Q: The design is a nanobody (VHH) against a bacterial MOSC domain-containing protein.

The target sequence is: MPIIIGPIVQLQIHLGPLKVGEKGAKRYVTDPITVLERLRVSPDGVVGLHGGEEVLDAHHRAHTLRKNEDGMHGVSVGFTSHYRAMQQRFGEHMRVGCAGENLIVEASRRVEPAEVGAGFVILDSAGREKGRLVDLVVAHPCKPFTGFAHRDEAVPPGVFQESLQFLDGGTRGFYCTWAGQPAVLRLGDRLALA

The starting nanobody is: QVQLVESGGGMVQPGGSLRLSCAASGFTLSITVMSWVRRAPGKGPEWVSTIRSADDYKSYADSVKGRFTISRDNAKNTLYLQMNSLKPEDTALYYCARIDIQSGPGGYGHWGQGTQVTVSS

Predicted starting complex, target first:
Amino acid sequence: MPIIIGPIVQLQIHLGPLKVGEKGAKRYVTDPITVLERLRVSPDGVVGLHGGEEVLDAHHRAHTLRKNEDGMHGVSVGFTSHYRAMQQRFGEHMRVGCAGENLIVEASRRVEPAEVGAGFVILDSAGREKGRLVDLVVAHPCKPFTGFAHRDEAVPPGVFQESLQFLDGGTRGFYCTWAGQPAVLRLGDRLALA
Amino acid sequence: QVQLVESGGGMVQPGGSLRLSCAASGFTLSITVMSWVRRAPGKGPEWVSTIRSADDYKSYADSVKGRFTISRDNAKNTLYLQMNSLKPEDTALYYCARIDIQSGPGGYGHWGQGTQVTVSS
Repeated sequence: MPIIIGPIVQLQIHLGPLKVGEKGAKRYVTDPITVLERLRVSPDGVVGLHGGEEVLDAHHRAHTLRKNEDGMHGVSVGFTSHYRAMQQRFGEHMRVGCAGENLIVEASRRVEPAEVGAGFVILDSAGREKGRLVDLVVAHPCKPFTGFAHRDEAVPPGVFQESLQFLDGGTRGFYCTWAGQPAVLRLGDRLALA
Repeated sequence: QVQLVESGGGMVQPGGSLRLSCAASGFTLSITVMSWVRRAPGKGPEWVSTIRSADDYKSYADSVKGRFTISRDNAKNTLYLQMNSLKPEDTALYYCARIDIQSGPGGYGHWGQGTQVTVSS
């Protein structure tokens, strides 16, 4: 029997890059993150269903930003429990979804890398399998996002390093690849351990 | 234990062909992203090719596109790299590598010991 983690409570894509500015001095912005009611997923990544139109997520294999040139990890997953931890550490500006994950799941506890080695299963509200998320890797923090966590304020280098460590190890969730037939995901679909 | 054992390297003339094998144990290759990476003398690692688990999508570095083919035999839990039209610049130690949960995007968690390919007249 699959172990249910919880329902999908937020679906989103980003319409453009989240790290902007000059090379070596990029800042993290959340404006391109767009919350939607439905997403289509396939092995190529995520397509947003917005106003009757289909919009490629920035990590879709076909996206002109070329963030997914090798065809890997076009889907990202985050958890409300991880957002609570980030809010406790950094403040309320760490709003659910600010890290740009495609799927955000309501979870009562932290989801650890050690327990997700077989991936995830997505179930509809009737408990039928819609597909799987496989080939998981930890979403490691980047300096711009860590700067955003500190409200882009200067902090001692040791404090910045501790923040990078805190945000690592699965706190920012996971990247993965959709396995199965293309599917439309919606709020209330459930994530389970495979 | 995860183990990756490369074989099939050797000496070959320019224009020749070799087929590298990577025997995998301790995990199921068919559901795992696998890559070939090479390291020429005095140089860092260079990504060669990747095959992903979801749909067997294959990608190649520009330097080998059209000449190399990645494949796998899931029944034998073995990854392959068919290398045709070999050039002296393909001389390198070739590794197979797998992505694991701690790799992060673009990284690898486990590597084999490598198999040497030498292309010379």

How does it sit on the target?

A: The predictions give it no reliable placement, so its contacts are unknown. All structures and binding outcomes here are computed, not measured. Residues are numbered sequentially along each chain, without an antibody numbering scheme. Each step is compared with the template, meaning the best design so far.

Q: Take G104→D, in the binder's CDR3 loop. Is that variant a weaker or stronger partner for the target?

A: Weaker, the prediction suggests, and its placement is also uncertain. Aspartate adds a charge and restricts a backbone that glycine leaves flexible, either of which might be a cost.

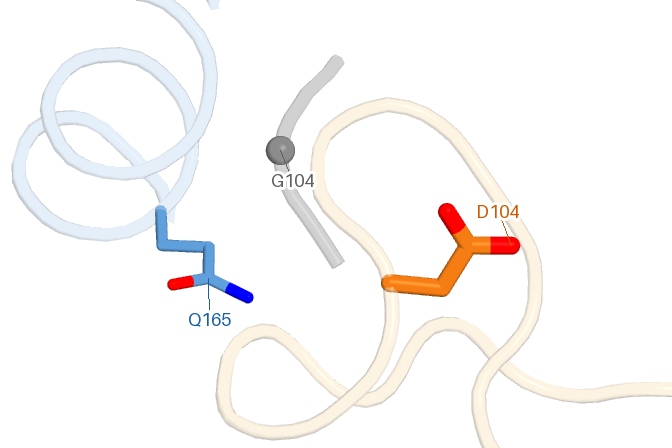
G104→D near target Q165, with the old binder laid onto the new pose; the old side chain is gray, the new one orange and target residues blue. Throughout, dashed lines are the polar contacts of just the one model drawn; the text counts only contacts that most of the models share.

Q: Next door is binder P105, with no known partner. Does P105→T reduce binding?

A: Yes, it reduces predicted binding, and no clear pose emerges. Losing the proline ring may loosen CDR3.

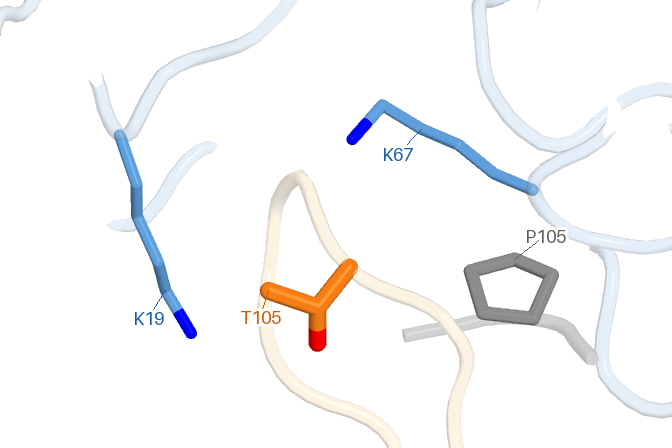
P105→T with target K19 and K67, the old binder laid onto the new pose.

Q: If we introduce S53→E in CDR2, where the serine's contacts are unknown, should we expect the binder to improve?

A: No, expect a decline. Glutamate is longer and negatively charged, but without a dependable pose there is no telling what it meets.

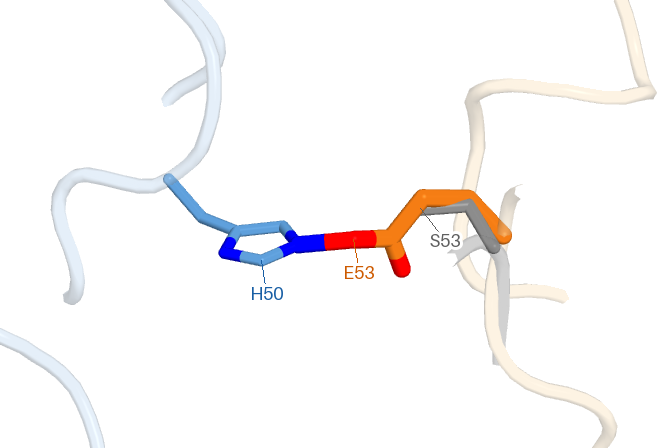
S53→E with target H50, the old binder laid onto the new pose.

Q: What's the likely effect of S59→R, at another CDR2 serine with no assigned contacts?

A: A predicted loss in binding. A small hydroxyl group gives way to a long, positive side chain, but the placement is too uncertain to explain the loss.

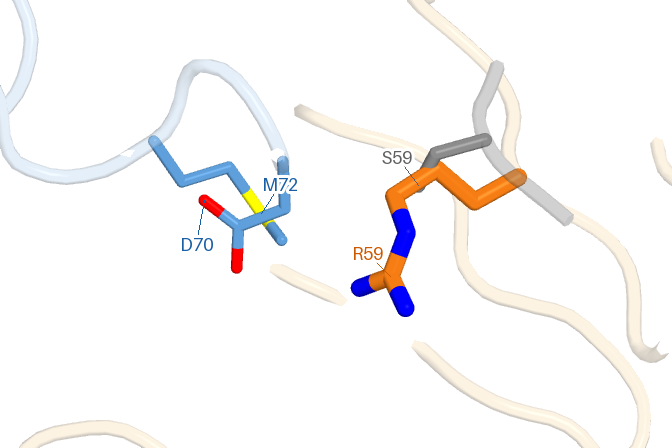
S59→R with target D70 and M72.

Q: Back at binder S53, is the S53→H variant a weaker or stronger partner?

A: Weaker, as modelled, and still without a settled pose. Since glutamate and histidine both do worse, this position may prefer a small side chain.

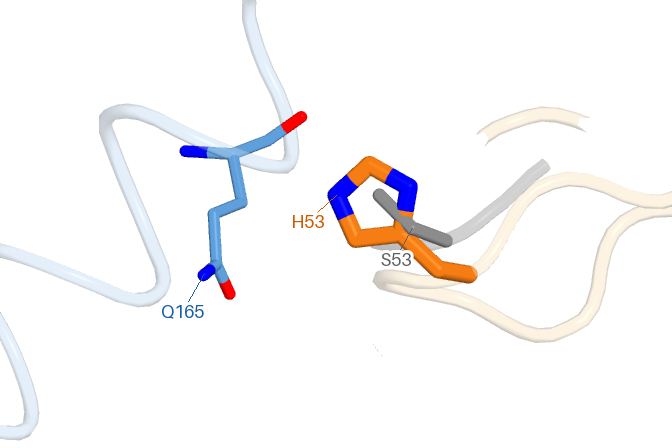
S53→H with target Q165, the old binder laid onto the new pose.

Q: Binder T32, in CDR1, has no known partner either. Does T32→P reduce binding?

A: Yes, computed binding falls, and the pose stays unresolved. Proline removes both a hydroxyl and a backbone hydrogen bond donor, and could distort the loop.

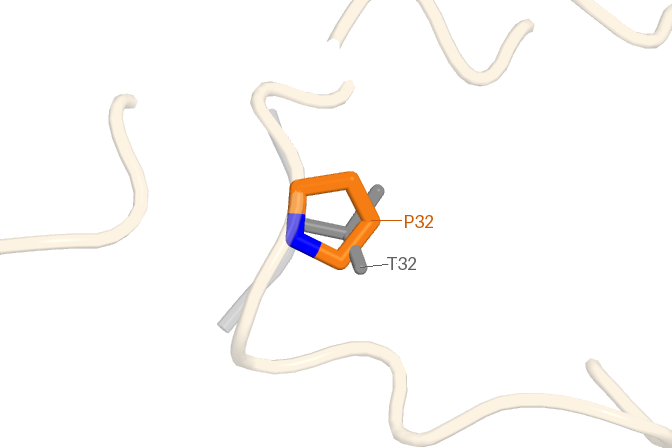
T32→P, the old binder laid onto the new pose, with no target residue near enough to draw.

Q: If we introduce Y57→N in CDR2, again with no contacts to go on, should we expect improvement?

A: No, a decline is expected, so the starting design remains the template. The aromatic ring may offer useful packing surface, though there is no trustworthy pose to show it.

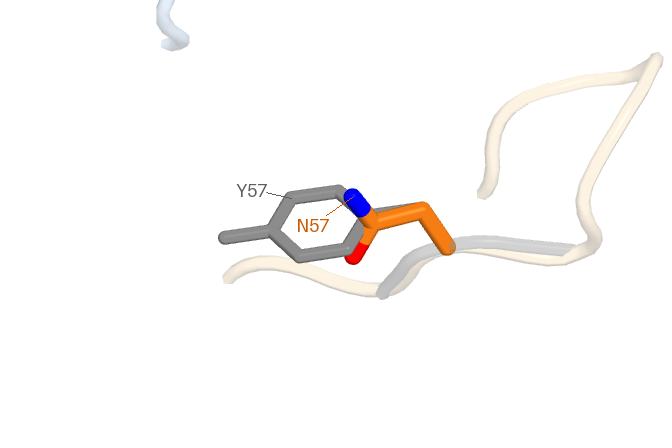
Y57→N, the old binder laid onto the new pose, with no target residue near enough to draw.

Q: What's the likely effect of Q102→Y, at a CDR3 glutamine whose contacts are unknown?

A: A large predicted gain, and this variant becomes the template. The binder now has a defined pose, in which Y102 rests against target P113 and V138 while its backbone hydrogen bonds to target H140. A broad ring probably covers these nonpolar side chains better than glutamine's polar amide can.

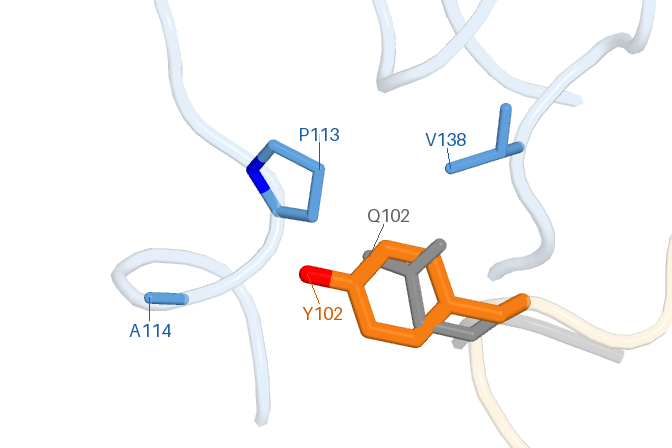
Q102→Y with target P113, A114 and V138.

Q: In that pose, binder D55 in CDR2 just grazes target P43. Is the D55→F variant a weaker or stronger partner?

A: Far weaker, by prediction, and the defined pose is lost. So light a contact hardly explains that. The position may be exposed to water, which suits aspartate better than a bulky hydrophobic ring.

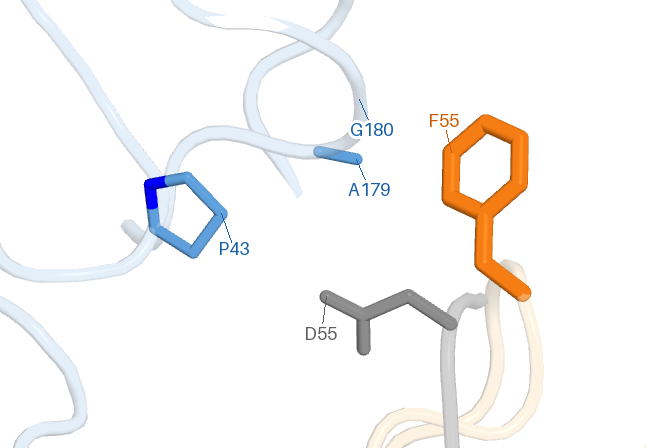
D55→F with target P43, A179 and G180.

Q: Binder V33, in CDR1, lies against target M72 and D135. Does V33→G reduce binding?

A: No, it greatly increases predicted binding, and it joins Y102 in the template. The backbone of G33 hydrogen bonds to target D135. Elsewhere, binder T50 now meets target D70, and binder R52 meets target T177, although it also comes near the similarly charged target R61. Removing the branched side chain plausibly lets CDR1 and CDR2 settle closer, which may be worth more than valine's own packing.

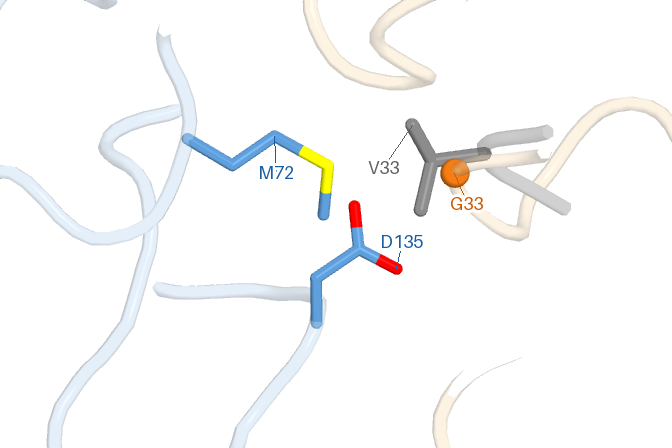
V33→G with target M72 and D135.

Q: In this template, binder Y102 touches target P113 and keeps its backbone bond to target H140. If we introduce Y102→R, should we expect improvement?

A: No, expect no meaningful change, so the template keeps tyrosine. Arginine preserves both contacts. Binder D62 gains a salt bridge to target R66, while binder P105 loses contact with target H73. Arginine's long chain and flat tip can apparently stand in for the ring.

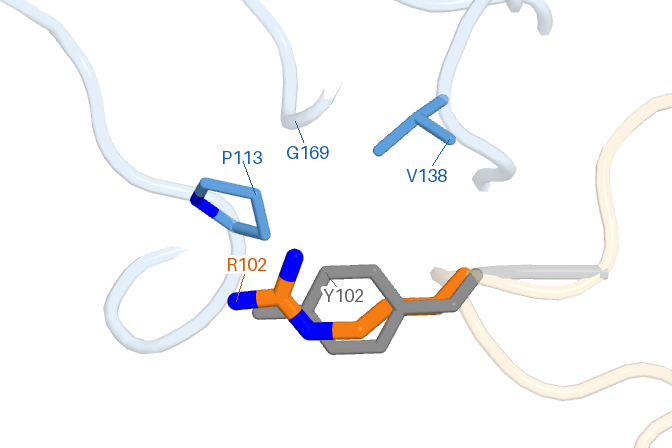
Y102→R with target P113, V138 and G169.

Q: Binder D100, in CDR3, only brushes target L136 and V137. What's the likely effect of D100→I?

A: A large loss in modelled binding, with no reliable pose left. The contacts don't account for it, since those hydrophobic neighbours would seem to suit isoleucine. Aspartate may instead help hold the loop's shape.

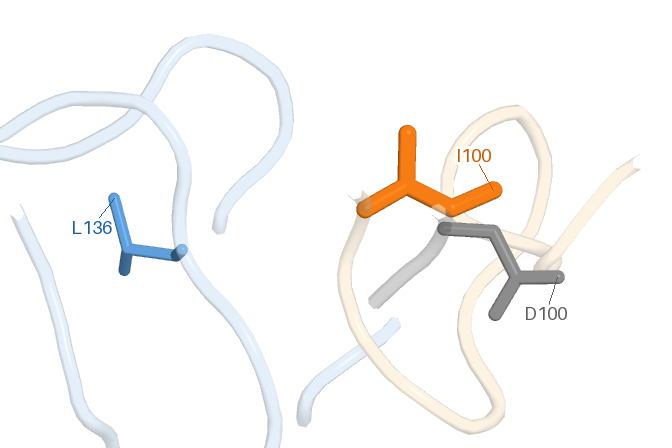
D100→I with target L136.

Q: Binder I101 nestles among target P113, L136, V137 and F174, and forms a backbone-to-backbone hydrogen bond with target V138. Does I101→W reduce binding?

A: Yes, predicted binding drops sharply, and the placement becomes uncertain. Tryptophan is probably too large for this hydrophobic pocket, and crowding it could also pull the paired backbones apart.

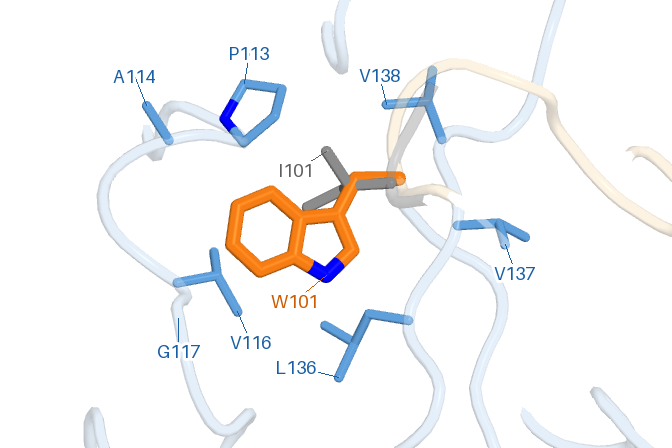
I101→W with target residues including P113, V116, L136, V137 and V138.

Q: Binder D55 now sits against target P43. Is the D55→W variant a weaker or stronger partner?

A: Much weaker in the prediction, again without a dependable pose. Together with phenylalanine, this suggests that the position tolerates large aromatics poorly or needs its negative charge.

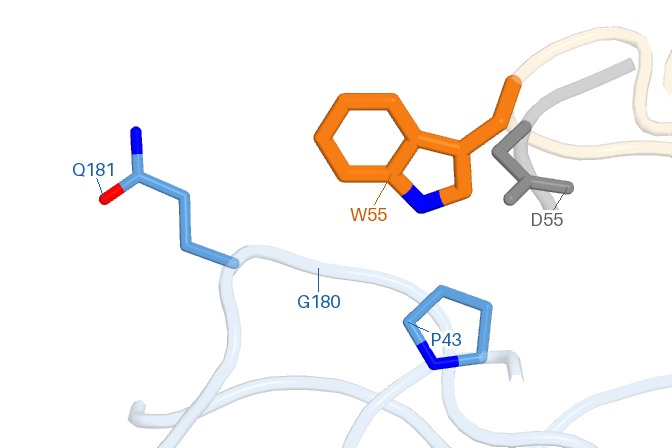
D55→W with target P43, G180 and Q181, the variant laid onto the earlier design's pose.

Q: Binder I31, in CDR1, makes only glancing contact with target D135. If we introduce I31→D, should we expect improvement?

A: Yes, improvement is expected, and the template now carries D31 alongside G33 and Y102. D31 itself still hardly reaches target D135, but neighbouring binder T32 gains a hydrogen bond to that residue. Binder D62 also forms a salt bridge with target R66, and binder R52 leaves target M72. The benefit looks indirect, perhaps a small shift of the loop once a hydrophobic side chain gives way to one that favors water.

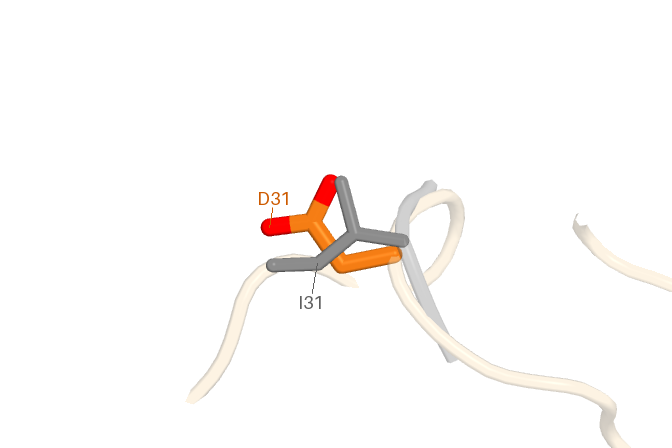
I31→D, with no target residue near enough to draw.

Q: Binder S59 now rests on target D70 and hydrogen bonds to its backbone. What's the likely effect of S59→N?

A: A large predicted loss. Asparagine still touches target D70, but its hydrogen bond goes to the backbone of target E69, and binder R52 returns to target M72. Serine's short reach may set the spacing here, which would also fit the earlier decline with arginine.

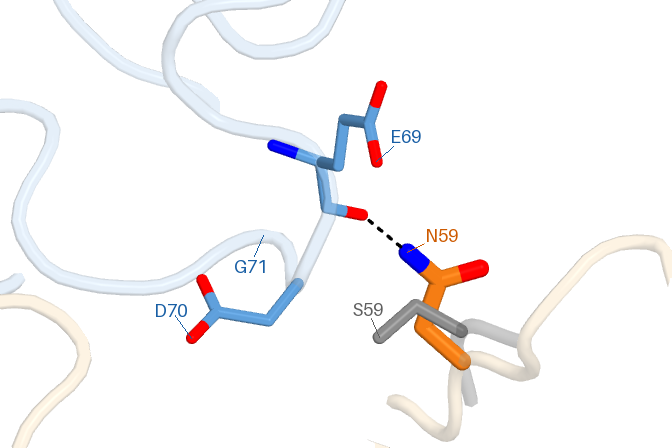
S59→N with target E69, D70 and G71.

Q: Binder T50, in CDR2, contacts target D70 and M72. Is the T50→V variant a weaker or stronger partner?

A: Far weaker, as computed. Valine keeps only the contact with target M72. Binder T32 loses its hydrogen bond to target D135, while the backbone of binder S53 gains one. Binder R52 loses its salt bridge to target D44, leaves target R61 and touches M72, and binder K65 approaches the similarly charged R61. Valine is nearly threonine's shape, so the missing hydroxyl is the likely cause, with effects that spread across the interface.

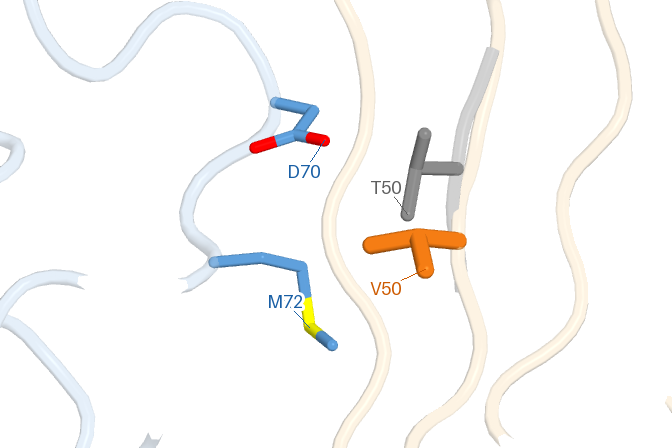
T50→V with target D70 and M72.

Q: Binder Y102 currently lies against target P113 and V138, with its backbone bonded to target H140. Does Y102→T reduce binding?

A: Yes, predicted binding falls steeply. Threonine makes no consistent contact with the target, and binder R52 again touches target M72. Tyrosine and arginine perform alike while glutamine and threonine fall well short, so the position seems to need a long side chain with a broad, flat end.

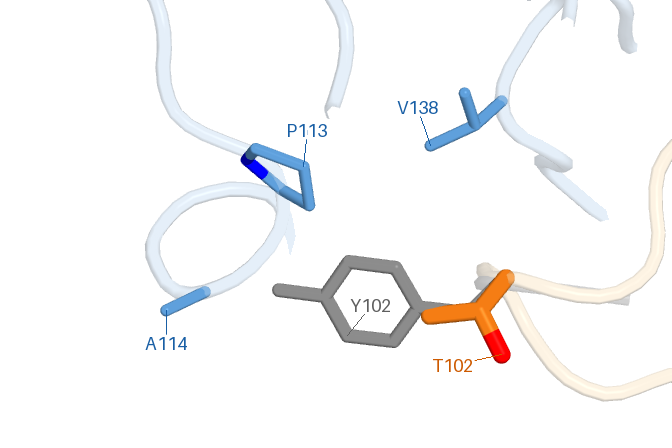
Y102→T with target P113, A114 and V138.

Q: Which design ranks best overall?

A: The one carrying the mutations I31→D, V33→G and Q102→Y. It is predicted to bind far better than the start, with a well-defined interface.

Its sequence is: QVQLVESGGGMVQPGGSLRLSCAASGFTLSDTGMSWVRRAPGKGPEWVSTIRSADDYKSYADSVKGRFTISRDNAKNTLYLQMNSLKPEDTALYYCARIDIYSGPGGYGHWGQGTQVTVSS

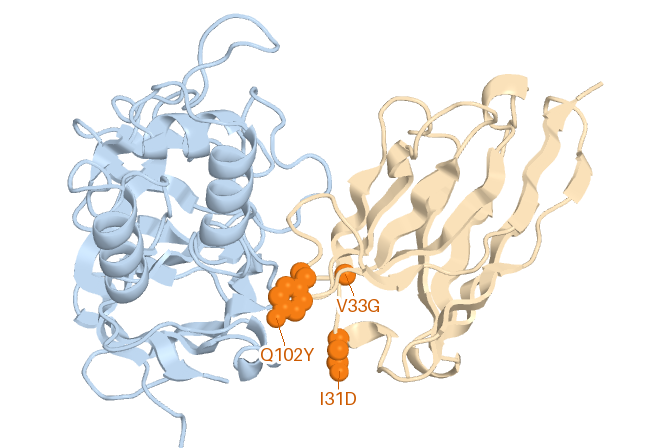
The whole final complex, with the target pale blue, the binder pale orange and the side chains that differ from the start as orange spheres.

Q: What does this target want from a binder?

A: The predictions favor a CDR3 that covers a largely hydrophobic patch. Binder I101 fits against target P113, L136 and F174, and a large residue at 102, tyrosine or arginine, adds packing against P113. Their backbones bond to target V138 and H140 respectively. Binder I99 and P105 extend the contact around target V137.

In CDR1, they favor close hydrogen bonding to target D135, through binder T32 and the backbone of G33, with aspartate preferred over isoleucine at 31. Binder S53 bonds to the same target residue from CDR2.

Around target D70, they favor small hydroxyl side chains, binder T50 and S59, supported by framework W47. Binder Y57 packs and hydrogen bonds with target R61. Salt bridges join binder R52 to target D44 and binder D62 to target R66, though neither binder residue is tested by mutation.

The predictions argue against large aromatics at binder positions 55 and 101, valine at 33 or 50, isoleucine at 100, longer side chains at 59 and a short one at 102. Larger residues at 53 and the mutations at 32, 57, 104 and 105 also fare worse, but that evidence comes from designs with no reliable pose and carries less weight.